Designing a minibinder for an archaeal oxidoreductase protein

The target is a pyruvate/ketoisovalerate oxidoreductase catalytic domain-containing protein from Archaea.

Target sequence: MIQIRIGGWAGQGVILAGTILAETFSRVLKKNVVMTRSYTAAVRSGITTSDIIVDDDEIYDLIITRPNVMIFMYQKTLDRYIDLAKKSDFVIVDSSLIKNIPEEIKNVYRIDASRIASEISSPRIANMVLLGYYSRVTGHLGLRDLEESIRNTVSKRFVEEDIRAITAGYSFSPQ

Starting binder sequence: ELVTQEIIVYAPNGRITAILPIEFVDKGDGKAVVIPATLTLIDEDGNKTVEKFKAKHRVDAKSLQQYLKLFNADEDDN

The two are predicted to dock like this:
């Protein structure tokens, strides 16, 4: 079982990133998937999450309990979920946006995703850079699997831009 | 604060089979309080069936899948 939480704020494409993961695991990789997304986003904290549960078997626990993977795009989201992040196998962080990471979080994978996204086209595609990096660091799914889902899910005018973003994230070598 | 979310269930072929709106209190012990007004079931042809609850239910996160099975067990009226 894989449990993923993507944390950001509204407008960072948190729901789209979660949708791409759900489509990739279910349609391309033939897994059982449960996704939780915001129905209406009137949250005072400004925090938005997208949760993905993946299993080969039927999923009985429909709400995420202990994420193996956390992907953070917003400092307030990391601050809110520190206790979960300390127990996660992979904590992936947009280092362009998140500056304060407690030392208790051991499994941190940093990528300046918003900077990379801006060099491609705009910071809007930082979510796709992070999905590419997720693929690289975890191996839970492949770059080609993400590409297939993007072609089937994203508006045609944005497909090539998003594919460039996942490729850049996948190819990122931290210094 | 009350947070509204949707749970979306995917079959291994990528088909969305169910959509369940949930409400939960983000404070307290962290347990989900599901107040489902409706459940949307989606068949292989994309046809939607909307099931309505007589009353809102409180369910924990571990029981939601079993809870969905209860909607298909309306046979007790026989």
């Amino acid at each position: 079982m894989i449990q993923i939480r993507i944390g950001g704020w509204a407008g960072q494409g948190v729901i789209l990133a979660g949708t791409i993961l759900a489509e990739t695991f279910s349609r391309v990789l033939k897994k059982n998937v449960v996704m939780t997304r915001s129905y209406t986003a009137a949250v005072r904290s400004g925090i938005t999450t997208s949760d993905i549960i993946v299993d080969d078997d039927e999923i009985y626990d429909l709400i995420i309990t202990r994420p193996n993977v956390m992907i953070f795009m917003y400092q307030k989201t990391l601050d809110r979920y520190i206790d979960l992040a300390k127990k996660s196998d992979f904590v992936i962080v947009d280092s362009s946006l998140i500056k304060n990471i407690p030392e208790e979080i051991k499994n941190v994978y940093r990528i300046d995703a918003s900077r990379i996204a801006s060099e491609i086209s705009s910071p809007r595609i930082a979510n796709m850079v992070l999905l590419g990096y997720y693929s690289r660091v975890t191996g839970h799914l492949g770059l080609r699997d993400l590409e297939e889902s993007i072609r089937n899910t994203v508006s045609k005018r944005f497909v090539e831009e998003d594919i460039r973003a996942i490729t850049a994230g996948y190819s990122f070598s931290p210094q | 604060e009350l947070v509204t979310q949707e749970i979306i269930v995917y079959a291994p072929n990528g088909r969305i089979t169910a959509i369940l709106p949930i409400e939960f209190v983000d404070k307290g012990d962290g347990k989900a309080v599901v107040i489902p007004a409706t459940l949307t079931l989606i068949d292989e042809d994309g046809n939607k069936t909307v099931e309505k609850f007589k009353a809102k239910h409180r369910v924990d996160a571990k029981s939601l899948q079993q809870y969905l099975k209860l909607f298909n067990a309306d046979e007790d009226d026989n």

Every structure and binding outcome described here is computed rather than measured.

Do the substitutions E1Y and T4L make this binder stickier to the target? No, it is predicted to be about equally sticky. Binder E1 has no stable partner, whereas Y1 rests against target T40. Binder L4 keeps threonine's backbone hydrogen bond and packing with target Y39 and also reaches target A41. Other contacts come and go, including a loss of packing between binder I7 and target I63, so the changes may cancel out. The starting design remains the current lead.

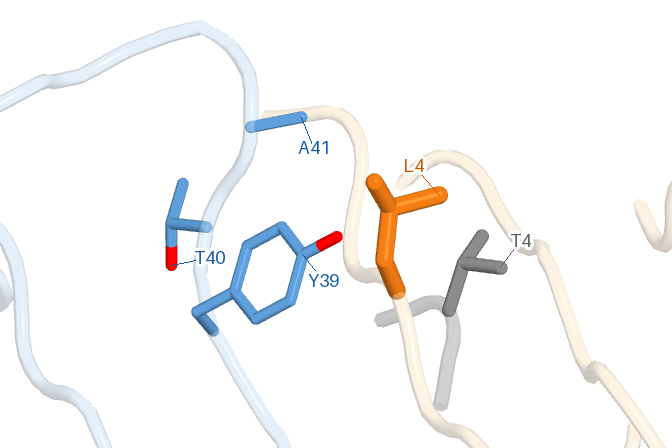
T4L is shown near target Y39, T40 and A41, with the old side chain in gray, the new one in orange and target residues in blue. The close-ups each come from a single predicted structure, whose polar contacts are dashed; the description keeps to bonds found in a majority of the models.

Is the variant with E1Q and L64G predicted to be the better binder here? Yes, far better, and it becomes the current lead. Binder position 1 has no lasting contact before or after. In the binder's fifth strand, L64 lies against target I63, while G64 only grazes target R5, R80 and Y81. The binder shifts on the target, its K62 gaining a backbone hydrogen bond to target R80 and its Q65 bonding to the backbone of target T65, although its I7 leaves target I63. Removing leucine's bulk may allow this new seating, but neither substitution is tested alone.

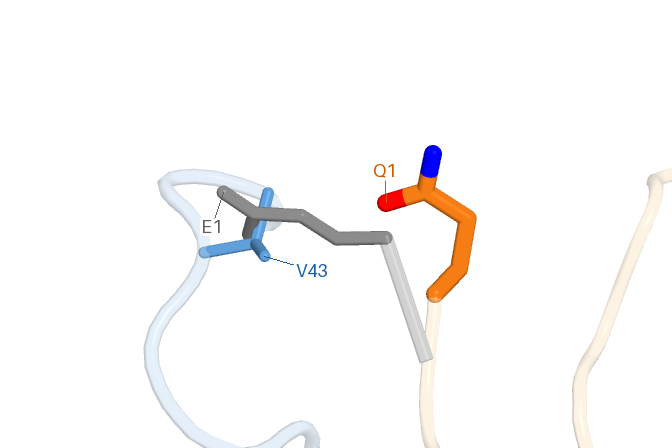
E1Q is shown near target V43, with the old binder superimposed on the new pose.

Suppose E6D were present. Would this design become a poorer binder of the target? No, it is predicted to be about as good as before. Like glutamate, binder D6 pairs with the backbone of target R37, packs against that residue and forms a salt bridge with it. The shorter acidic side chain apparently still reaches the positive charge. The current lead keeps E6.

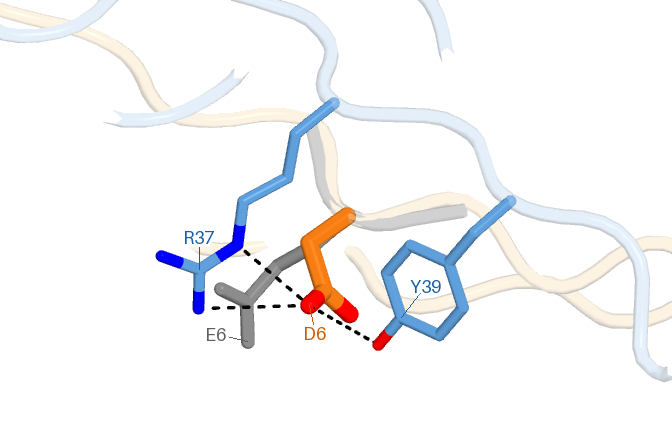
E6D is shown with target R37 and Y39.

Does Q1M improve complementarity at the interface? No, predicted binding worsens sharply, and Q1 stays. Methionine settles against target T40, where glutamine has no regular contact. Meanwhile, binder Q5 and I8 lose their packing against target T36 and R37, respectively, and binder K62 loses its bond to target R80. These losses may outweigh the new contact. Touching T40 is unlikely to be harmful in itself, since the earlier tyrosine variant does so at no overall cost.

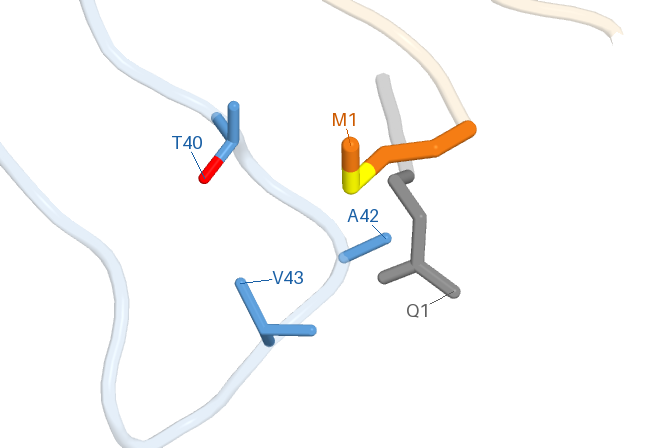
Q1M is shown with target T40, A42 and V43.

Would the L70Y variant bind the target better or worse than the current lead? Neither; the prediction is about the same. Leucine and tyrosine at binder position 70 both lie against target L62, suggesting that either an aliphatic chain or an aromatic ring can cover this nonpolar spot. An added contact between binder Q66 and target I63 brings no clear benefit, and L70 is retained.

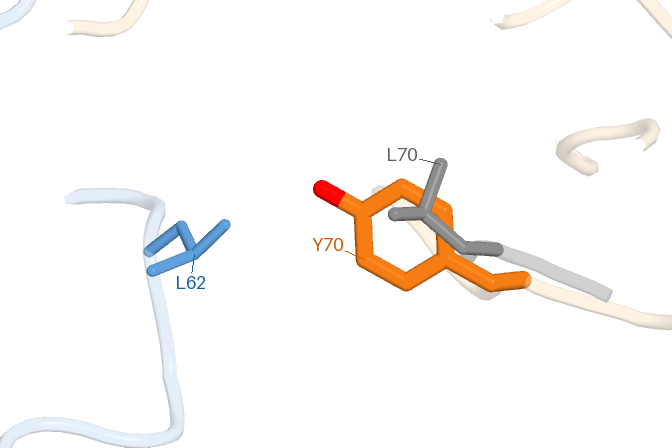
L70Y is shown with target L62.

Do V9R and V50I make this binder stickier to the target? Yes, it is predicted to be stickier, and both substitutions enter the current lead. In the binder's first strand, V9 packs against target V34, whereas R9 hydrogen bonds to the backbone of target I59. Arginine's length and hydrogen bond donors suit it to reaching a backbone carbonyl. Binder I7 also regains target I63. Binder position 50 has no steady contact in either form, so R9 is the likelier contributor, though the pair is never separated.

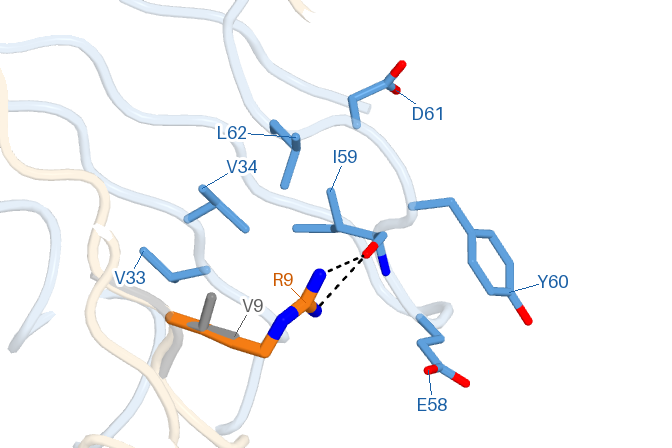
V9R is shown with target V33, V34 and the stretch from E58 to L62.

Is the E51I variant predicted to be the better binder here? No, it is predicted to be far worse, and E51 stays. Neither side chain at this position in the binder's fourth strand engages the target consistently. Binder R9 gains a salt bridge with target E58, but binder I7 loses target I63, and binder K62 loses target R80 and D83. The effect seems indirect, and the contacts do not reveal its cause.

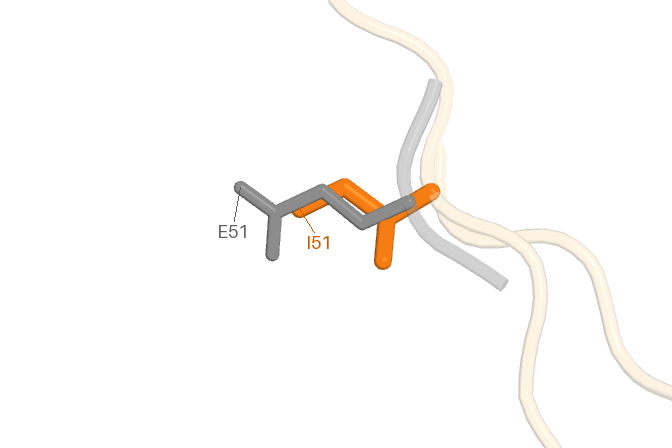
E51I is shown with no target residue close enough to draw.

Suppose L68Q and L70A were present. Would this design become a poorer binder? Yes, a much poorer one by prediction, so both leucines stay. Binder L68 covers target L62 and I63, and binder L70 also meets target L62. Q68 keeps the L62 contact and hydrogen bonds to target D61 but gives up I63, while the small A70 has no lasting contact. Binder F71 and N72 pick up contacts as binder I7, K62 and Q65 lose some. New polar bonds probably cannot make up for poorer coverage of this hydrophobic patch, though each substitution's share is unknown.

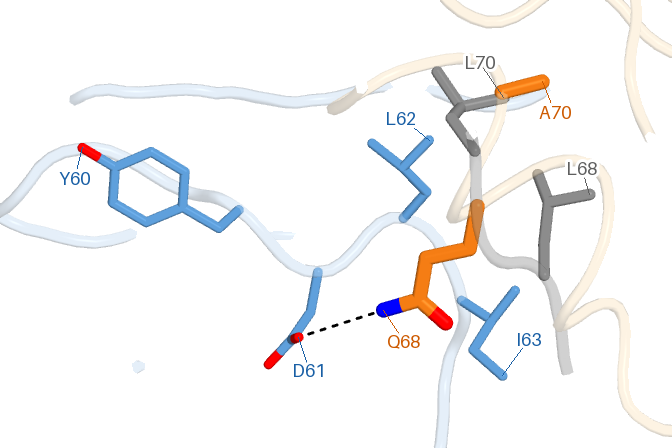
L68Q and L70A are shown with target Y60, D61, L62 and I63.

Do P12V and L68E improve complementarity at the interface? No, modelled binding worsens greatly, and neither is kept. In a binder loop, P12 nestles against target K30, K31 and N32, while V12 reaches only the lysines. Binder E68 gives up leucine's hold on target L62 and I63, and binder K62 and Q65 lose their hydrogen bonds to the target. A charged group is poorly suited to a nonpolar patch, which would fit the result with Q68, but the loop change may also contribute.

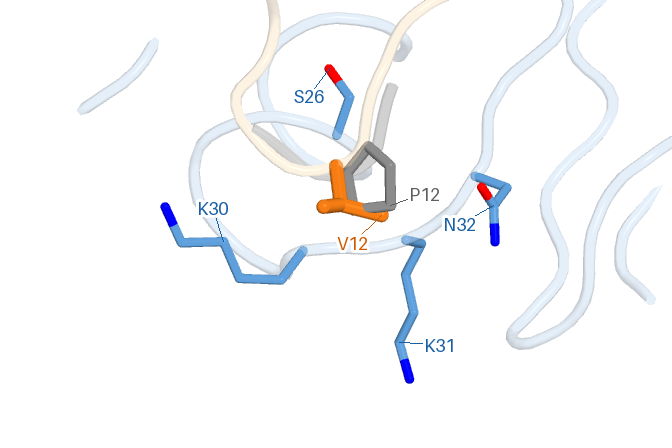
P12V is shown with target S26, K30, K31 and N32.

Would the N72D variant bind better or worse than the current lead? Neither; it is expected to bind about the same. This binder loop position has no persistent target contact as asparagine or aspartate, which may explain why the added charge matters little. A backbone hydrogen bond appears between binder D60 and target R80 without an evident gain, and the current lead keeps N72.

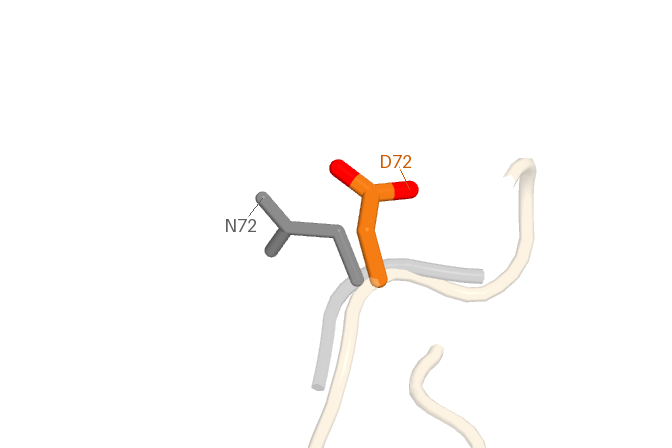
N72D is shown with no target residue near enough to include.

Do E6R and R9I make this binder stickier to the target? No, it is predicted to be far less sticky, and both are dropped. Binder R6 retains the backbone pairing and packing with target R37, but the salt bridge gives way to neighboring positive charges. Binder I9 cannot make arginine's bond to the backbone of target I59 and merely brushes target V33, V34 and L62. Binder Q5, I8 and K62 also lose interactions. Charge repulsion and the missing bond are both plausible causes, and this variant cannot distinguish them.

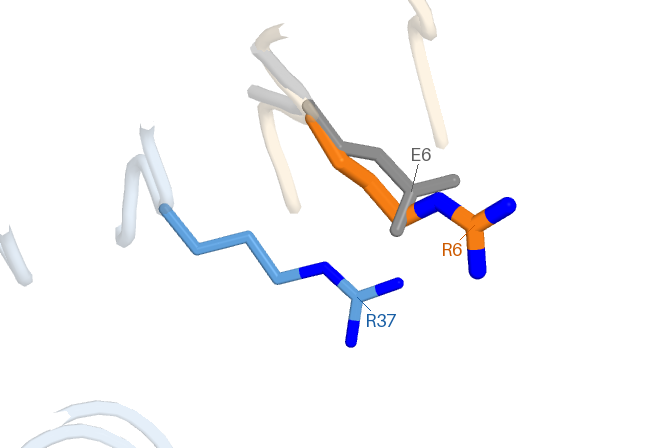
E6R is shown with target R37.

Is the variant with N13E and Y67P predicted to be the better binder here? No, much worse, so the current lead stands. Before and after, binder position 13 only skims target S26 and R27, and binder position 67 only skims target I63, so these contacts explain little. Binder R9 gains packing with target V34, but binder I8 loses target R37 and binder K62 loses target R80 and D83. Proline may distort the fifth strand next to binder L68, although an effect of the new charge at position 13 cannot be excluded.

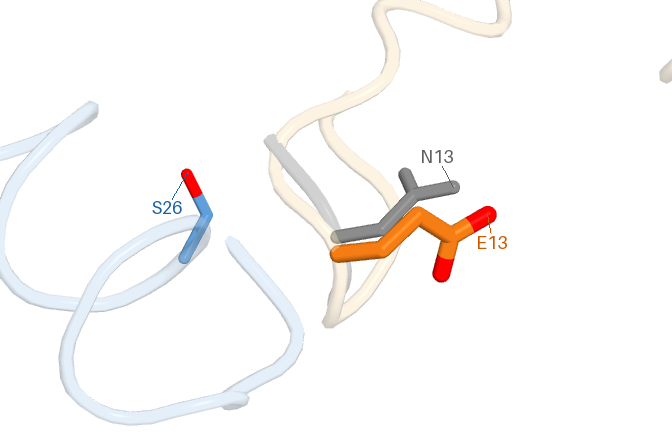
N13E is shown with target S26.

Suppose H57V were present. Would this design become a poorer binder? No, it is predicted to be a better one, and V57 joins the current lead. Neither histidine nor valine at this site in the binder's fourth strand makes steady contact with the target. Binder D60 and A61 gain backbone hydrogen bonds to target R80, while binder I8 loses its packing with target R37 and binder Q65 its bond to target T65. Valine favors strand structure and may help position the following loop, though the contacts alone do not establish this.

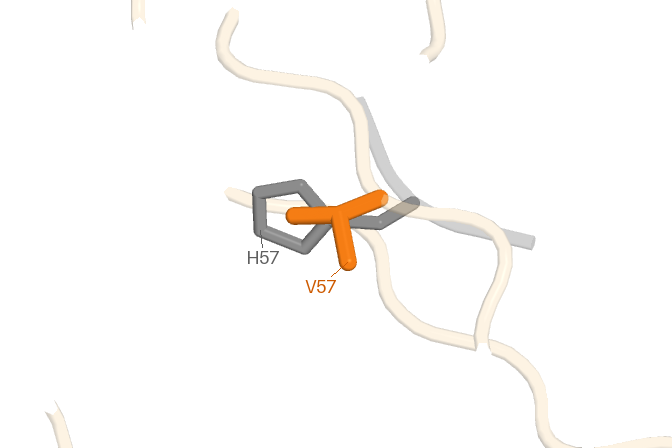
H57V is shown with no target residue within drawing range.

Do Q5M and R9P improve complementarity at the interface? No, predicted binding becomes far worse, and neither is carried forward. In the current lead, binder Q5 packs against target T36 and S38 and hydrogen bonds to the latter, while binder R9 bonds to the backbone of target I59. The variant cannot be placed reliably on the target, so its contacts are unknown. Methionine lacks glutamine's polar amide, and proline lacks a backbone NH and often disrupts strands, so either could undermine the binder's first strand at the interface.

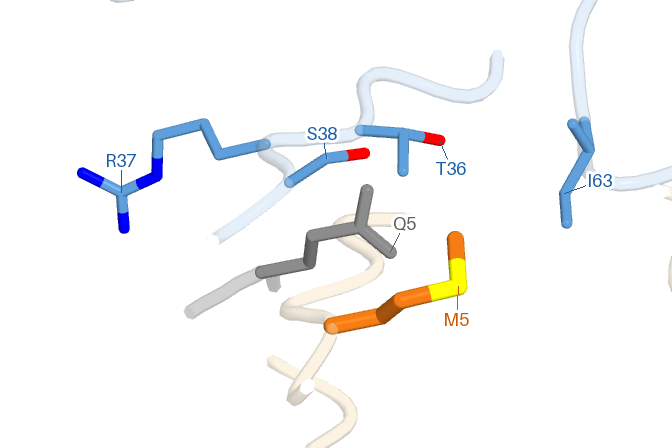
Q5M is shown with target T36, R37, S38 and I63.

Would the T4W variant bind better or worse than the current lead? Far worse, according to the prediction, so T4 stays. Binder T4 pairs with the backbone of target Y39 and packs against it, but with tryptophan no trustworthy bound arrangement emerges. Because the earlier leucine variant preserves those contacts, the large indole ring is a likelier problem than the loss of threonine's hydroxyl.

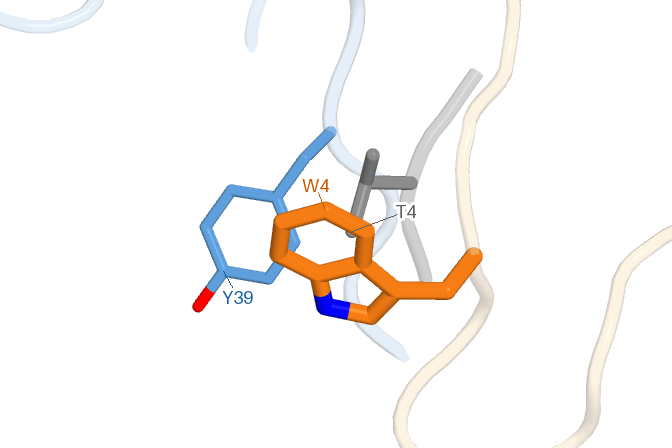
T4W is shown with target Y39.

Which design comes out best overall? It is the one carrying E1Q, V9R, V50I, H57V and L64G, which is predicted to bind far better than the start and has a confidently modelled interface.

Final binder sequence: QLVTQEIIRYAPNGRITAILPIEFVDKGDGKAVVIPATLTLIDEDGNKTIEKFKAKVRVDAKSGQQYLKLFNADEDDN

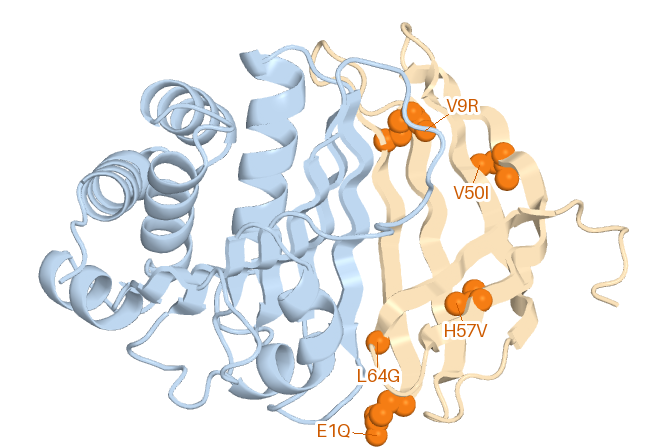
The whole final complex is shown with the target in pale blue, the binder in pale orange and side chains that differ from the start as orange spheres.

What does this target want from a binder? The predictions favor a first strand that runs alongside the target's own, with binder L2, T4, E6, I8 and Y10 pairing backbone to backbone with target A41, Y39, R37, M35 and V33. Along that binder strand, they favor a modest side chain at position 4, a hydrogen bonding glutamine at 5, either acidic residue at 6 facing target R37, and arginine at 9 reaching the backbone of target I59. Binder Y10 and P12 add packing where the strand gives way to a loop.

They also favor hydrophobic cover for target L62 and I63, supplied by binder I7, L68 and either leucine or tyrosine at 70. Binder residues 60 to 62 make backbone hydrogen bonds to target R80, an arrangement that glycine at 64 and valine at 57 may support.

The binder substitutions most clearly disfavored are Q1M, T4W and E51I, each tested alone. Paired substitutions also suggest avoiding a positive charge at 6, a polar or charged residue at 68, and proline in the interface strands. Positions without steady target contacts deserve care too, since changing them can move predicted binding in either direction.